The target was protein GrpE from Myxococcia.

Target sequence: MAVNDSQNPELGAGPAPAGGQAAEAPSAGEGQGFELLRRELEQVRGELHDSSVKLEELARAYASLINDQSDFRVRLEREKERVLETERGTIAQPLLEVSDELDRALAAAVSDEGPLAQGVRLIHEGLRKRLSRLGIERLSVVGKPFDPNLAEAVDLVPVDVQGLDGTVVEEALPGYRLGGRVLRAAKVRVARFAPAASPRAEPAEPSHR

Starting binder: SSREERLERARERLRRALEENGEDDEDLVDELFAVIATTPRPEIERRFRRVFRRFGVPPPENLEEAIDEILA

Here is the predicted structure of the unmutated complex.
């Protein structure tokens, strides 16, 4: 809002006073006084304009800062989510170890149908379901080409078929992921082609069933 | 035929047998095939049962006969 210096102009007032005088030539002192006031008015208007321009520039800078703060908050929220995901994975590690212990116990009891073995199977199934609800999934690596991002080779298994070379043939320890992150690489045995040293005798073809 | 050809036929037979029992999980096929390729015949049934249990899939009633048909 511009500040108005409102002196009533004569055009907006009632009739001019009686006794109109021929305009006297302004004295040098009156002309100088009027010019000083005009110059001061122009200087104040210039200062107001400069201040208004600075205010607009500051307002733009402030808006840019607000936008930068919003962008920083989005980035901070993403980083918080990443940290929470990492901590969830860290807390899950003991649960993976418990799952491994249950796997070992069940491997020793594969054909046992007694109530203790059935109870351990139920516990293991419950743990697997809880892990799945947390987003923790077992890596599927057996029968696939060895991938060092998902697995660590702990043994080489000789095979006599070249097409199997470099494939995962057994899982010694399961691996797990949480979302897109590998929590624990699988430990696997990988096939290595090793040509047979003995000559290929013509074996009797197996009896067909 | 070569051992590779026999293994490929066994893989196809394995897949078909599982499909006939309503199982189309390729990871299950991969694991059972890895057992076939690397395990002596007397141990295959035991290892198949372990894989089936892990996947939550009941084994067929005559598992030994099914294995023999796959390997024929």
């Amino acid at each position: 809002m511009a500040v108005n210096d409102s002196q009533n102009p004569e055009l907006g007032a009632g009739p001019a006073p009686a006794g109109g005088q021929a305009a006297e030539a302004p004295s040098a002192g009156e002309g100088q006084g009027f010019e000083l006031l005009r110059r001061e008015l122009e200087q104040v208007r210039g200062e107001l304009h400069d201040s208004s321009v600075k205010l607009e520039e500051l307002a733009r800078a402030y808006a840019s800062l607000i936008n930068d703060q919003s962008d920083f908050r989005v980035r901070l929220e993403r980083e918080k989510e990443r940290v929470l995901e990492t901590e969830r994975g860290t807390i899950a590690q003991p649960l993976l170890e418990v799952s491994d212990e249950l796997d070992r116990a069940l491997a020793a009891a594969v054909s046992d149908e007694g109530p203790l073995a059935q109870g351990v199977r139920l516990i293991h199934e419950g743990l697997r379901k809880r892990l799945s609800r947390l987003g923790i999934e077992r890596l599927s690596v057996v029968g696939k080409p060895f991938d060092p991002n998902l697995a660590e080779a702990v043994d080489l298994v000789p095979v006599d078929v070249q097409g199997l070379d470099g494939t995962v043939v057994e899982e010694a320890l399961p691996g797990y992921r949480l979302g897109g992150r590998v929590l624990r690489a699988a430990k696997v045995r990988v096939a290595r082609f090793a040509p047979a040293a003995s000559p290929r005798a013509e074996p009797a073809e197996p009896s067909h069933r | 035929s070569s051992r590779e050809e026999r293994l490929e036929r066994a893989r196809e037979r394995l897949r078909r047998a599982l499909e006939e029992n309503g199982e189309d999980d390729e990871d299950l096929v991969d694991e059972l095939f890895a057992v076939i390729a690397t395990t002596p015949r007397p141990e295959i049934e035991r290892r198949f049962r372990r894989v089936f249990r892990r996947f939550g899939v009941p084994p067929p009633e005559n598992l030994e006969e099914a294995i023999d048909e796959i390997l024929a």

All structures and outcomes described here came from computation, and none was measured in an experiment.

The first design, D30K, came out behind the starting binder in the prediction. In the binder's second helix, D30 had only grazed the target loop formed by V142, G143 and K144. With lysine there, the complex could not be modelled reliably. A longer, positive side chain may have been unwelcome so close to the target's K144. The change was dropped.

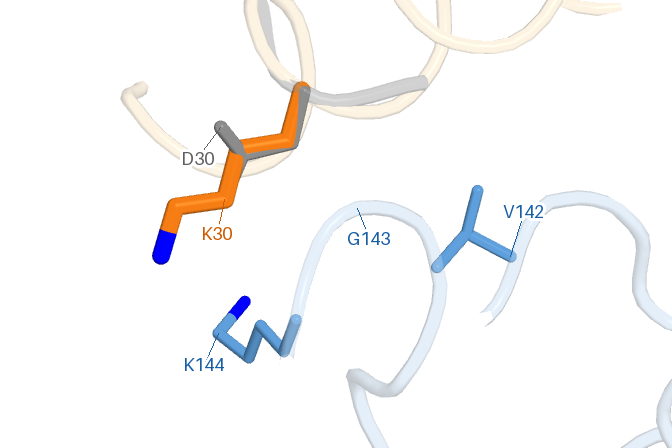
D30K is overlaid on the parent's pose beside target V142, G143 and K144, with the old side chain gray, the new one orange and target residues blue. These views use one predicted model apiece and draw its polar contacts as dashes; the text goes by what most predictions agree on, which may be fewer bonds.

One residue along, E31K also underperformed in silico and was set aside. The binder's E31 had rested against target V142, presumably through the nonpolar stem of its side chain. Lysine has such a stem too, but this design gave no dependable binding geometry, so the contacts could not explain the loss.

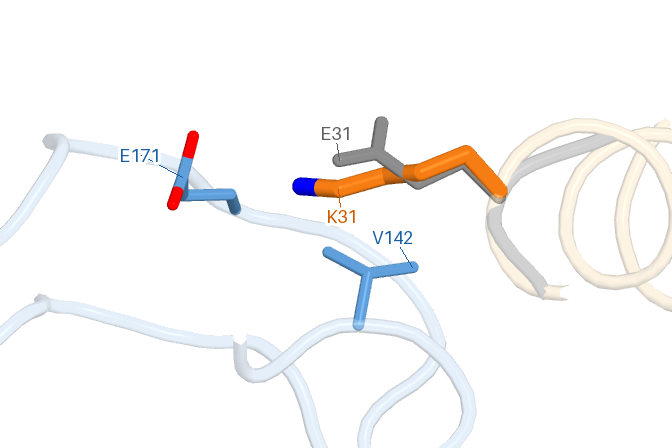
E31K is superimposed on the parent's pose, near target V142 and E171.

Changing A34W and R47N together was expected to hurt binding. A34, in the binder's second helix, had touched V169 on a target strand, while R47, in the third helix, had formed a salt bridge with target E170. The model could not place the new binder with confidence. Tryptophan may have been too bulky, and asparagine cannot form a salt bridge, but the two effects could not be separated. Neither change was kept.

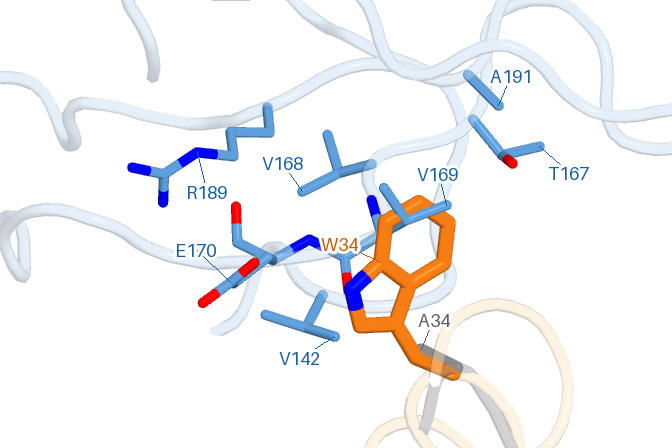
A34W is shown on the parent's pose, with target V142, T167 to E170, R189 and A191.

R54E fell behind the parent sequence in the prediction. R54, in the binder's third helix, had lain against target R138 despite their shared positive charge. A glutamate might seem the natural partner for R138, yet the design had no convincing pose, and the reason for the loss remained unclear. Arginine stayed.

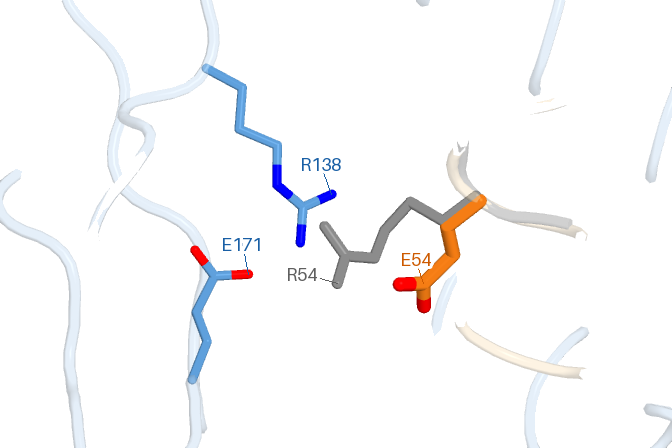
R54E is laid over the parent's pose, next to target R138 and E171.

A34V outperformed the parent sequence by a wide margin in silico. The binder's alanine had reached only target V169, whereas valine held that contact and also met G143 in the neighbouring loop. Its additional methyl groups probably filled space between strand and loop, burying more nonpolar surface without demanding much room. This design became the parent sequence.

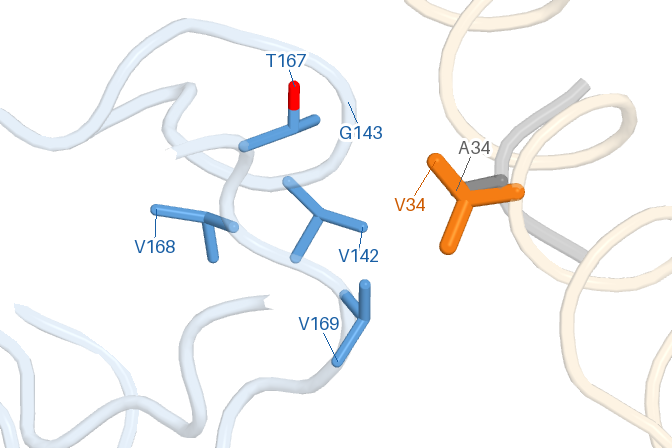
A34V is shown among target V142, G143, T167, V168 and V169.

In the binder's first helix, E4V came out far behind in the prediction. E4 had leaned against target V161 and made a hydrogen bond to the backbone of Q162. Valine lost the hydrogen bond and only brushed V161. Although more hydrophobic, it was apparently too short to reach the loop well, and it had no polar tip to offer the backbone. E4 was retained.

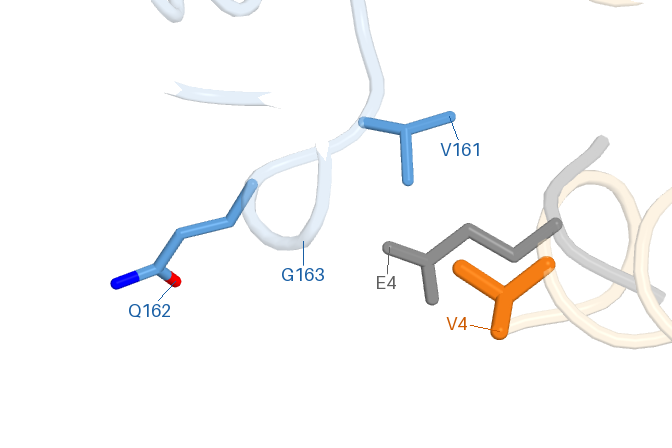
E4V appears beside target V161, Q162 and G163.

R53Q was expected to help binding. R53, in the binder's third helix, had been pressed against R121 on a target helix, bringing like charges together. Glutamine made only light contact with R121 and L106. The gain therefore seemed to come from relieving repulsion, with little owed to new packing. The change joined A34V in the parent sequence.

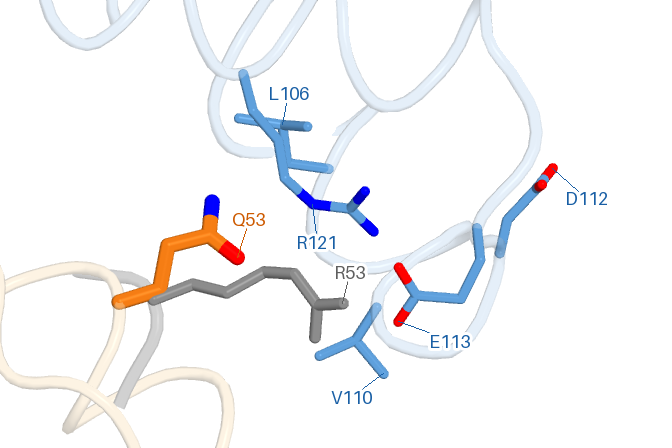
R53Q is shown with target L106, V110, D112, E113 and R121.

At the next position, R54F underperformed in silico and was not adopted. Phenylalanine removed the binder's positive charge beside target R138, kept contact with that residue and added one with D103, while its backbone formed a hydrogen bond to target R128. These contacts did not account for the loss, although an aromatic ring may have been a poor match for such charged surroundings.

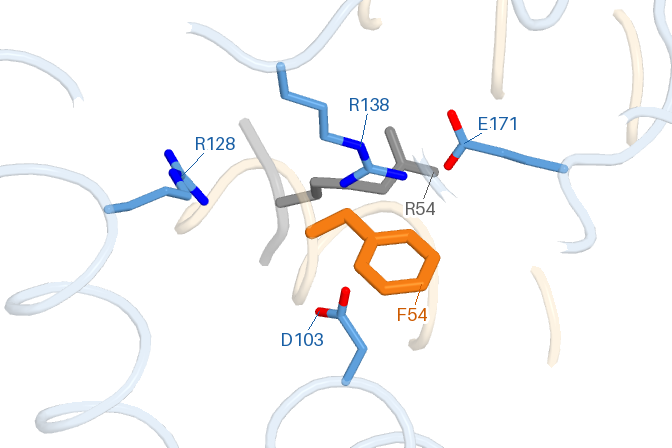
R54F is drawn among target D103, R128, R138 and E171.

D30F came out well behind the parent sequence in the prediction. In that parent, the binder's D30 sat against target G143, and with phenylalanine no trustworthy arrangement of the complex emerged. A glycine lets a partner approach the backbone closely, which may have left little room for a ring. Taken with D30K, this suggested that large side chains fitted poorly here, and the aspartate stayed.

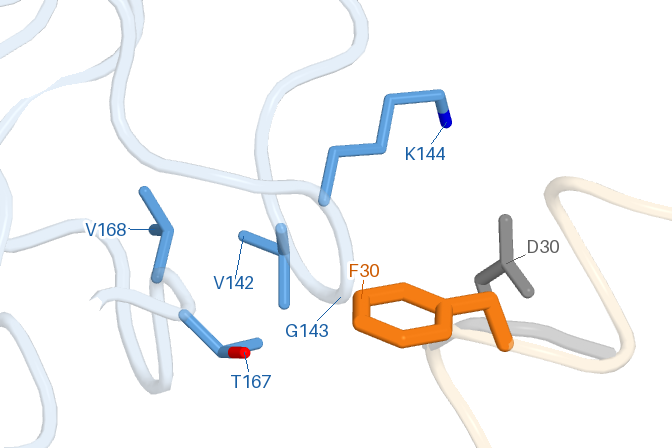
D30F is placed on the parent's pose, near target V142, G143, K144, T167 and V168.

R54Q ran about level with the parent sequence in silico. Like the binder's arginine, glutamine lay against target R138, now without the opposing charges of like sign, and the binder shifted its pose. The substitution that had helped at position 53 thus brought no gain here, suggesting that repulsion from R138 cost little or was offset by the shift. R54 was kept.

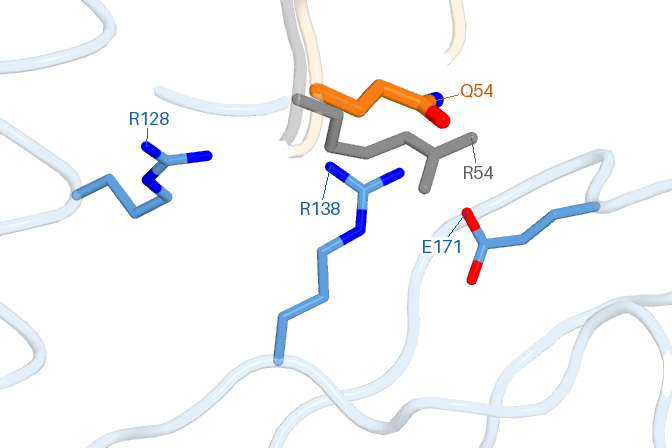
R54Q is shown near target R128, R138 and E171.

D30A was expected neither to help nor to hurt. Alanine touched target G143 just as the binder's aspartate had. The negative charge therefore appeared dispensable, and the earlier losses with lysine and phenylalanine were more plausibly caused by what those larger residues introduced. The parent sequence stood unchanged.

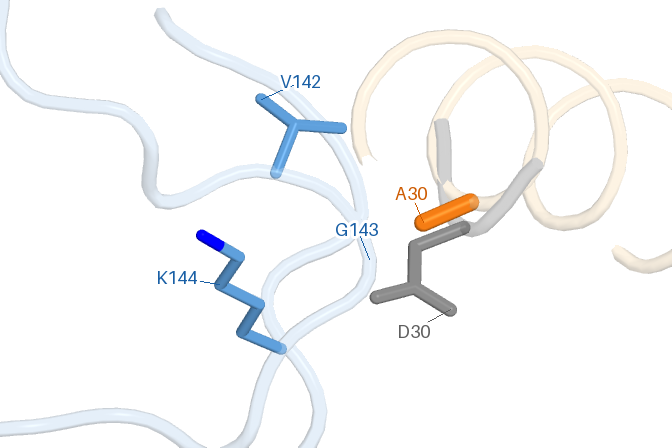
D30A sits alongside target V142, G143 and K144.

The design combining V29L and V34M came out ahead in the prediction. Both positions lay in the binder's second helix, and residue 29 made no consistent contact with the target as either valine or leucine. Methionine at 34 kept target G143 and V169 and extended to V142 and T167. Elsewhere, binder R47 regained its salt bridge with target E170, binder D30 lost its packing against G143, and binder E31 came near the like-charged target E171.

A flexible, nonpolar methionine spreading across the patch was the likeliest source of the gain, though an indirect contribution from L29 could not be excluded. Both changes passed into the parent sequence.

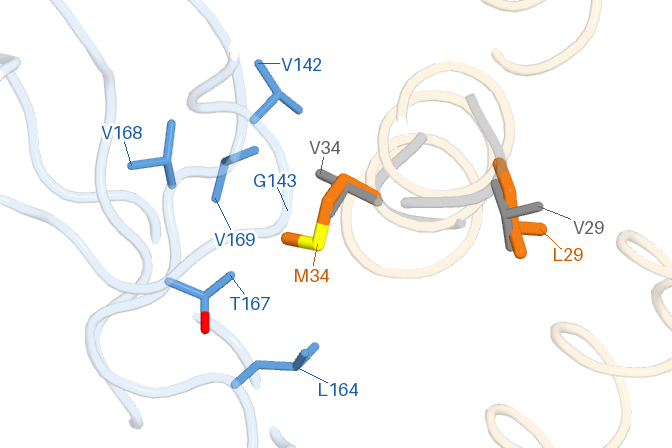
The design with V34M and V29L is shown with target V142, G143, L164 and T167 to V169.

Together, R50E and Q53E left the prediction roughly where it was. R50, in the binder's third helix, had formed a salt bridge with target D103, donated a hydrogen bond to its backbone, and lain against A107 and V110. Glutamate there kept only a glancing contact with V110. At binder position 53, the parent's glutamine had a hydrogen bond to target R121, and glutamate turned this into a salt bridge while nestling against L106, V110 and R121.

The pose also moved, and binder R3 lost its packing against target D160. A gain at 53 may have cancelled a loss at 50, but neither change was tested alone, and neither was carried forward.

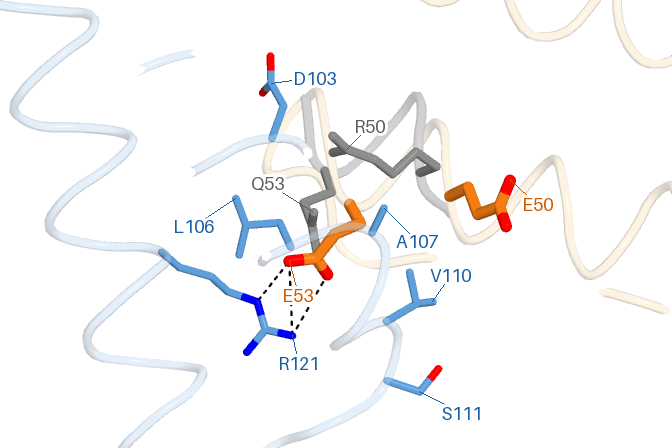
The design with Q53E and R50E is drawn with target D103, L106, A107, V110, S111 and R121.

Pairing R49A with R54P was expected to hurt binding severely. The binder's R49 had only skimmed target V110 and S111, while R54 had lain along R138. The design yielded no reliable pose. Proline lacks the backbone NH that a helix uses for hydrogen bonding, so it may have distorted the binder's third helix, although R49A could have shared the blame. Both arginines remained.

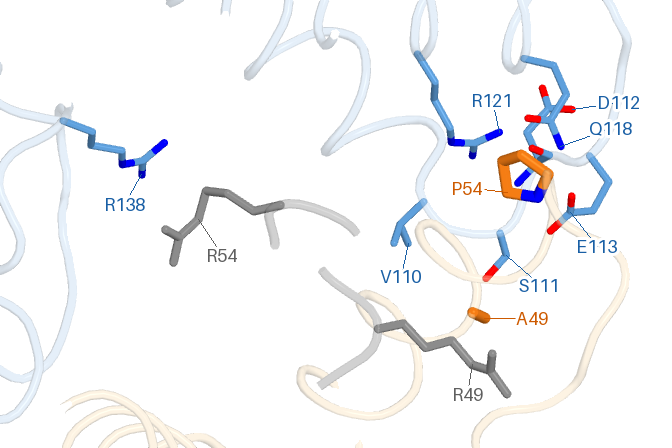
The design with R54P and R49A is overlaid on the parent's pose, with target V110 to E113, Q118, R121 and R138.

S2G with I44K performed much like the parent sequence in silico. Neither position, in the binder's first and third helices respectively, made lasting contact with the target before or after, which fitted the neutral result. The hydrogen bond from binder Q53 to target R121 disappeared without an evident penalty. These changes were not kept.

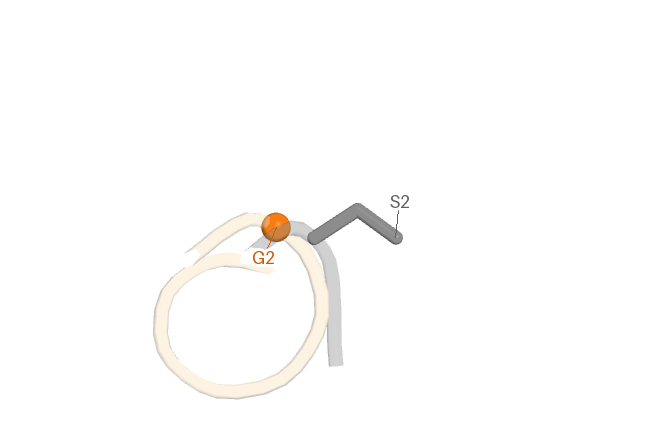
S2G is shown with no target residue close enough to draw.

F33I underperformed the parent sequence in the prediction and was discarded. F33, in the binder's second helix, had made only a marginal contact with target L164, and isoleucine made no consistent one. Binder M34 picked up L164 but lost T167, binder L7 left target V161, and Q53 lost its hydrogen bond to R121. Such scattered effects suggested that the phenylalanine helped hold the binder's helices in position.

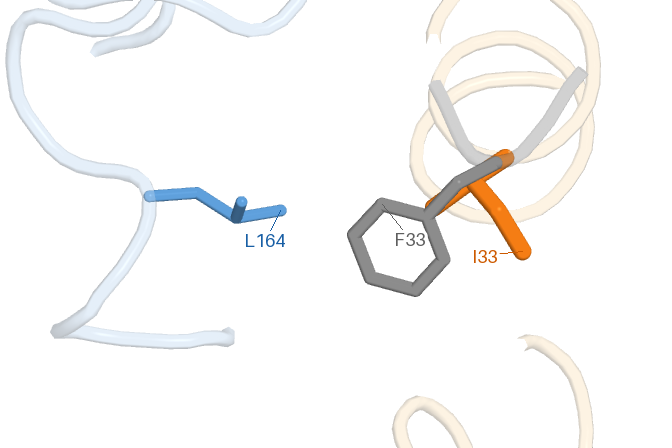
F33I is shown near target L164.

The best design overall was the one that introduced V29L and V34M, and it differed from the starting binder by V29L, A34M and R53Q. It came out far ahead of the start in the prediction, with a confidently modelled interface.

Final binder: SSREERLERARERLRRALEENGEDDEDLLDELFMVIATTPRPEIERRFRRVFQRFGVPPPENLEEAIDEILA

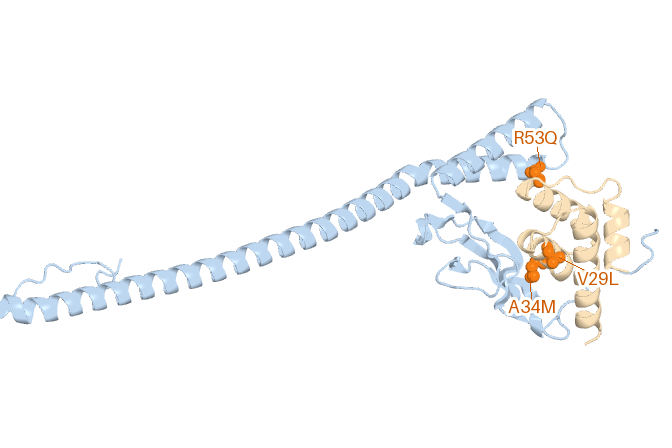
The whole final complex is shown with the target pale blue, the binder pale orange and the side chains that differ from the start as orange spheres.

The predictions favored a medium-sized nonpolar side chain at binder position 34, covering target V142, G143, T167 and V169, with E31 against V142 and T38 against V169. They also favored keeping the first helix on target V161 through R3, E4 and L7, with a long polar residue at position 4. At position 53, facing target R121, neutral glutamine was preferred to arginine. Position 30 suited a small residue, either aspartate or alanine, and position 54 accepted arginine or glutamine.

Salt bridges surrounded these contacts in the final model, joining binder R3 to target D160, R6 to E202, D27 and D30 to K144, R47 to E170 and R50 to D103, though most were never tested individually. The predictions disfavored lysine or phenylalanine at 30, lysine at 31, valine at 4, isoleucine in place of F33, and glutamate or phenylalanine at 54. Tryptophan at 34 and proline at 54 also looked worth avoiding, although each was tried only alongside another change.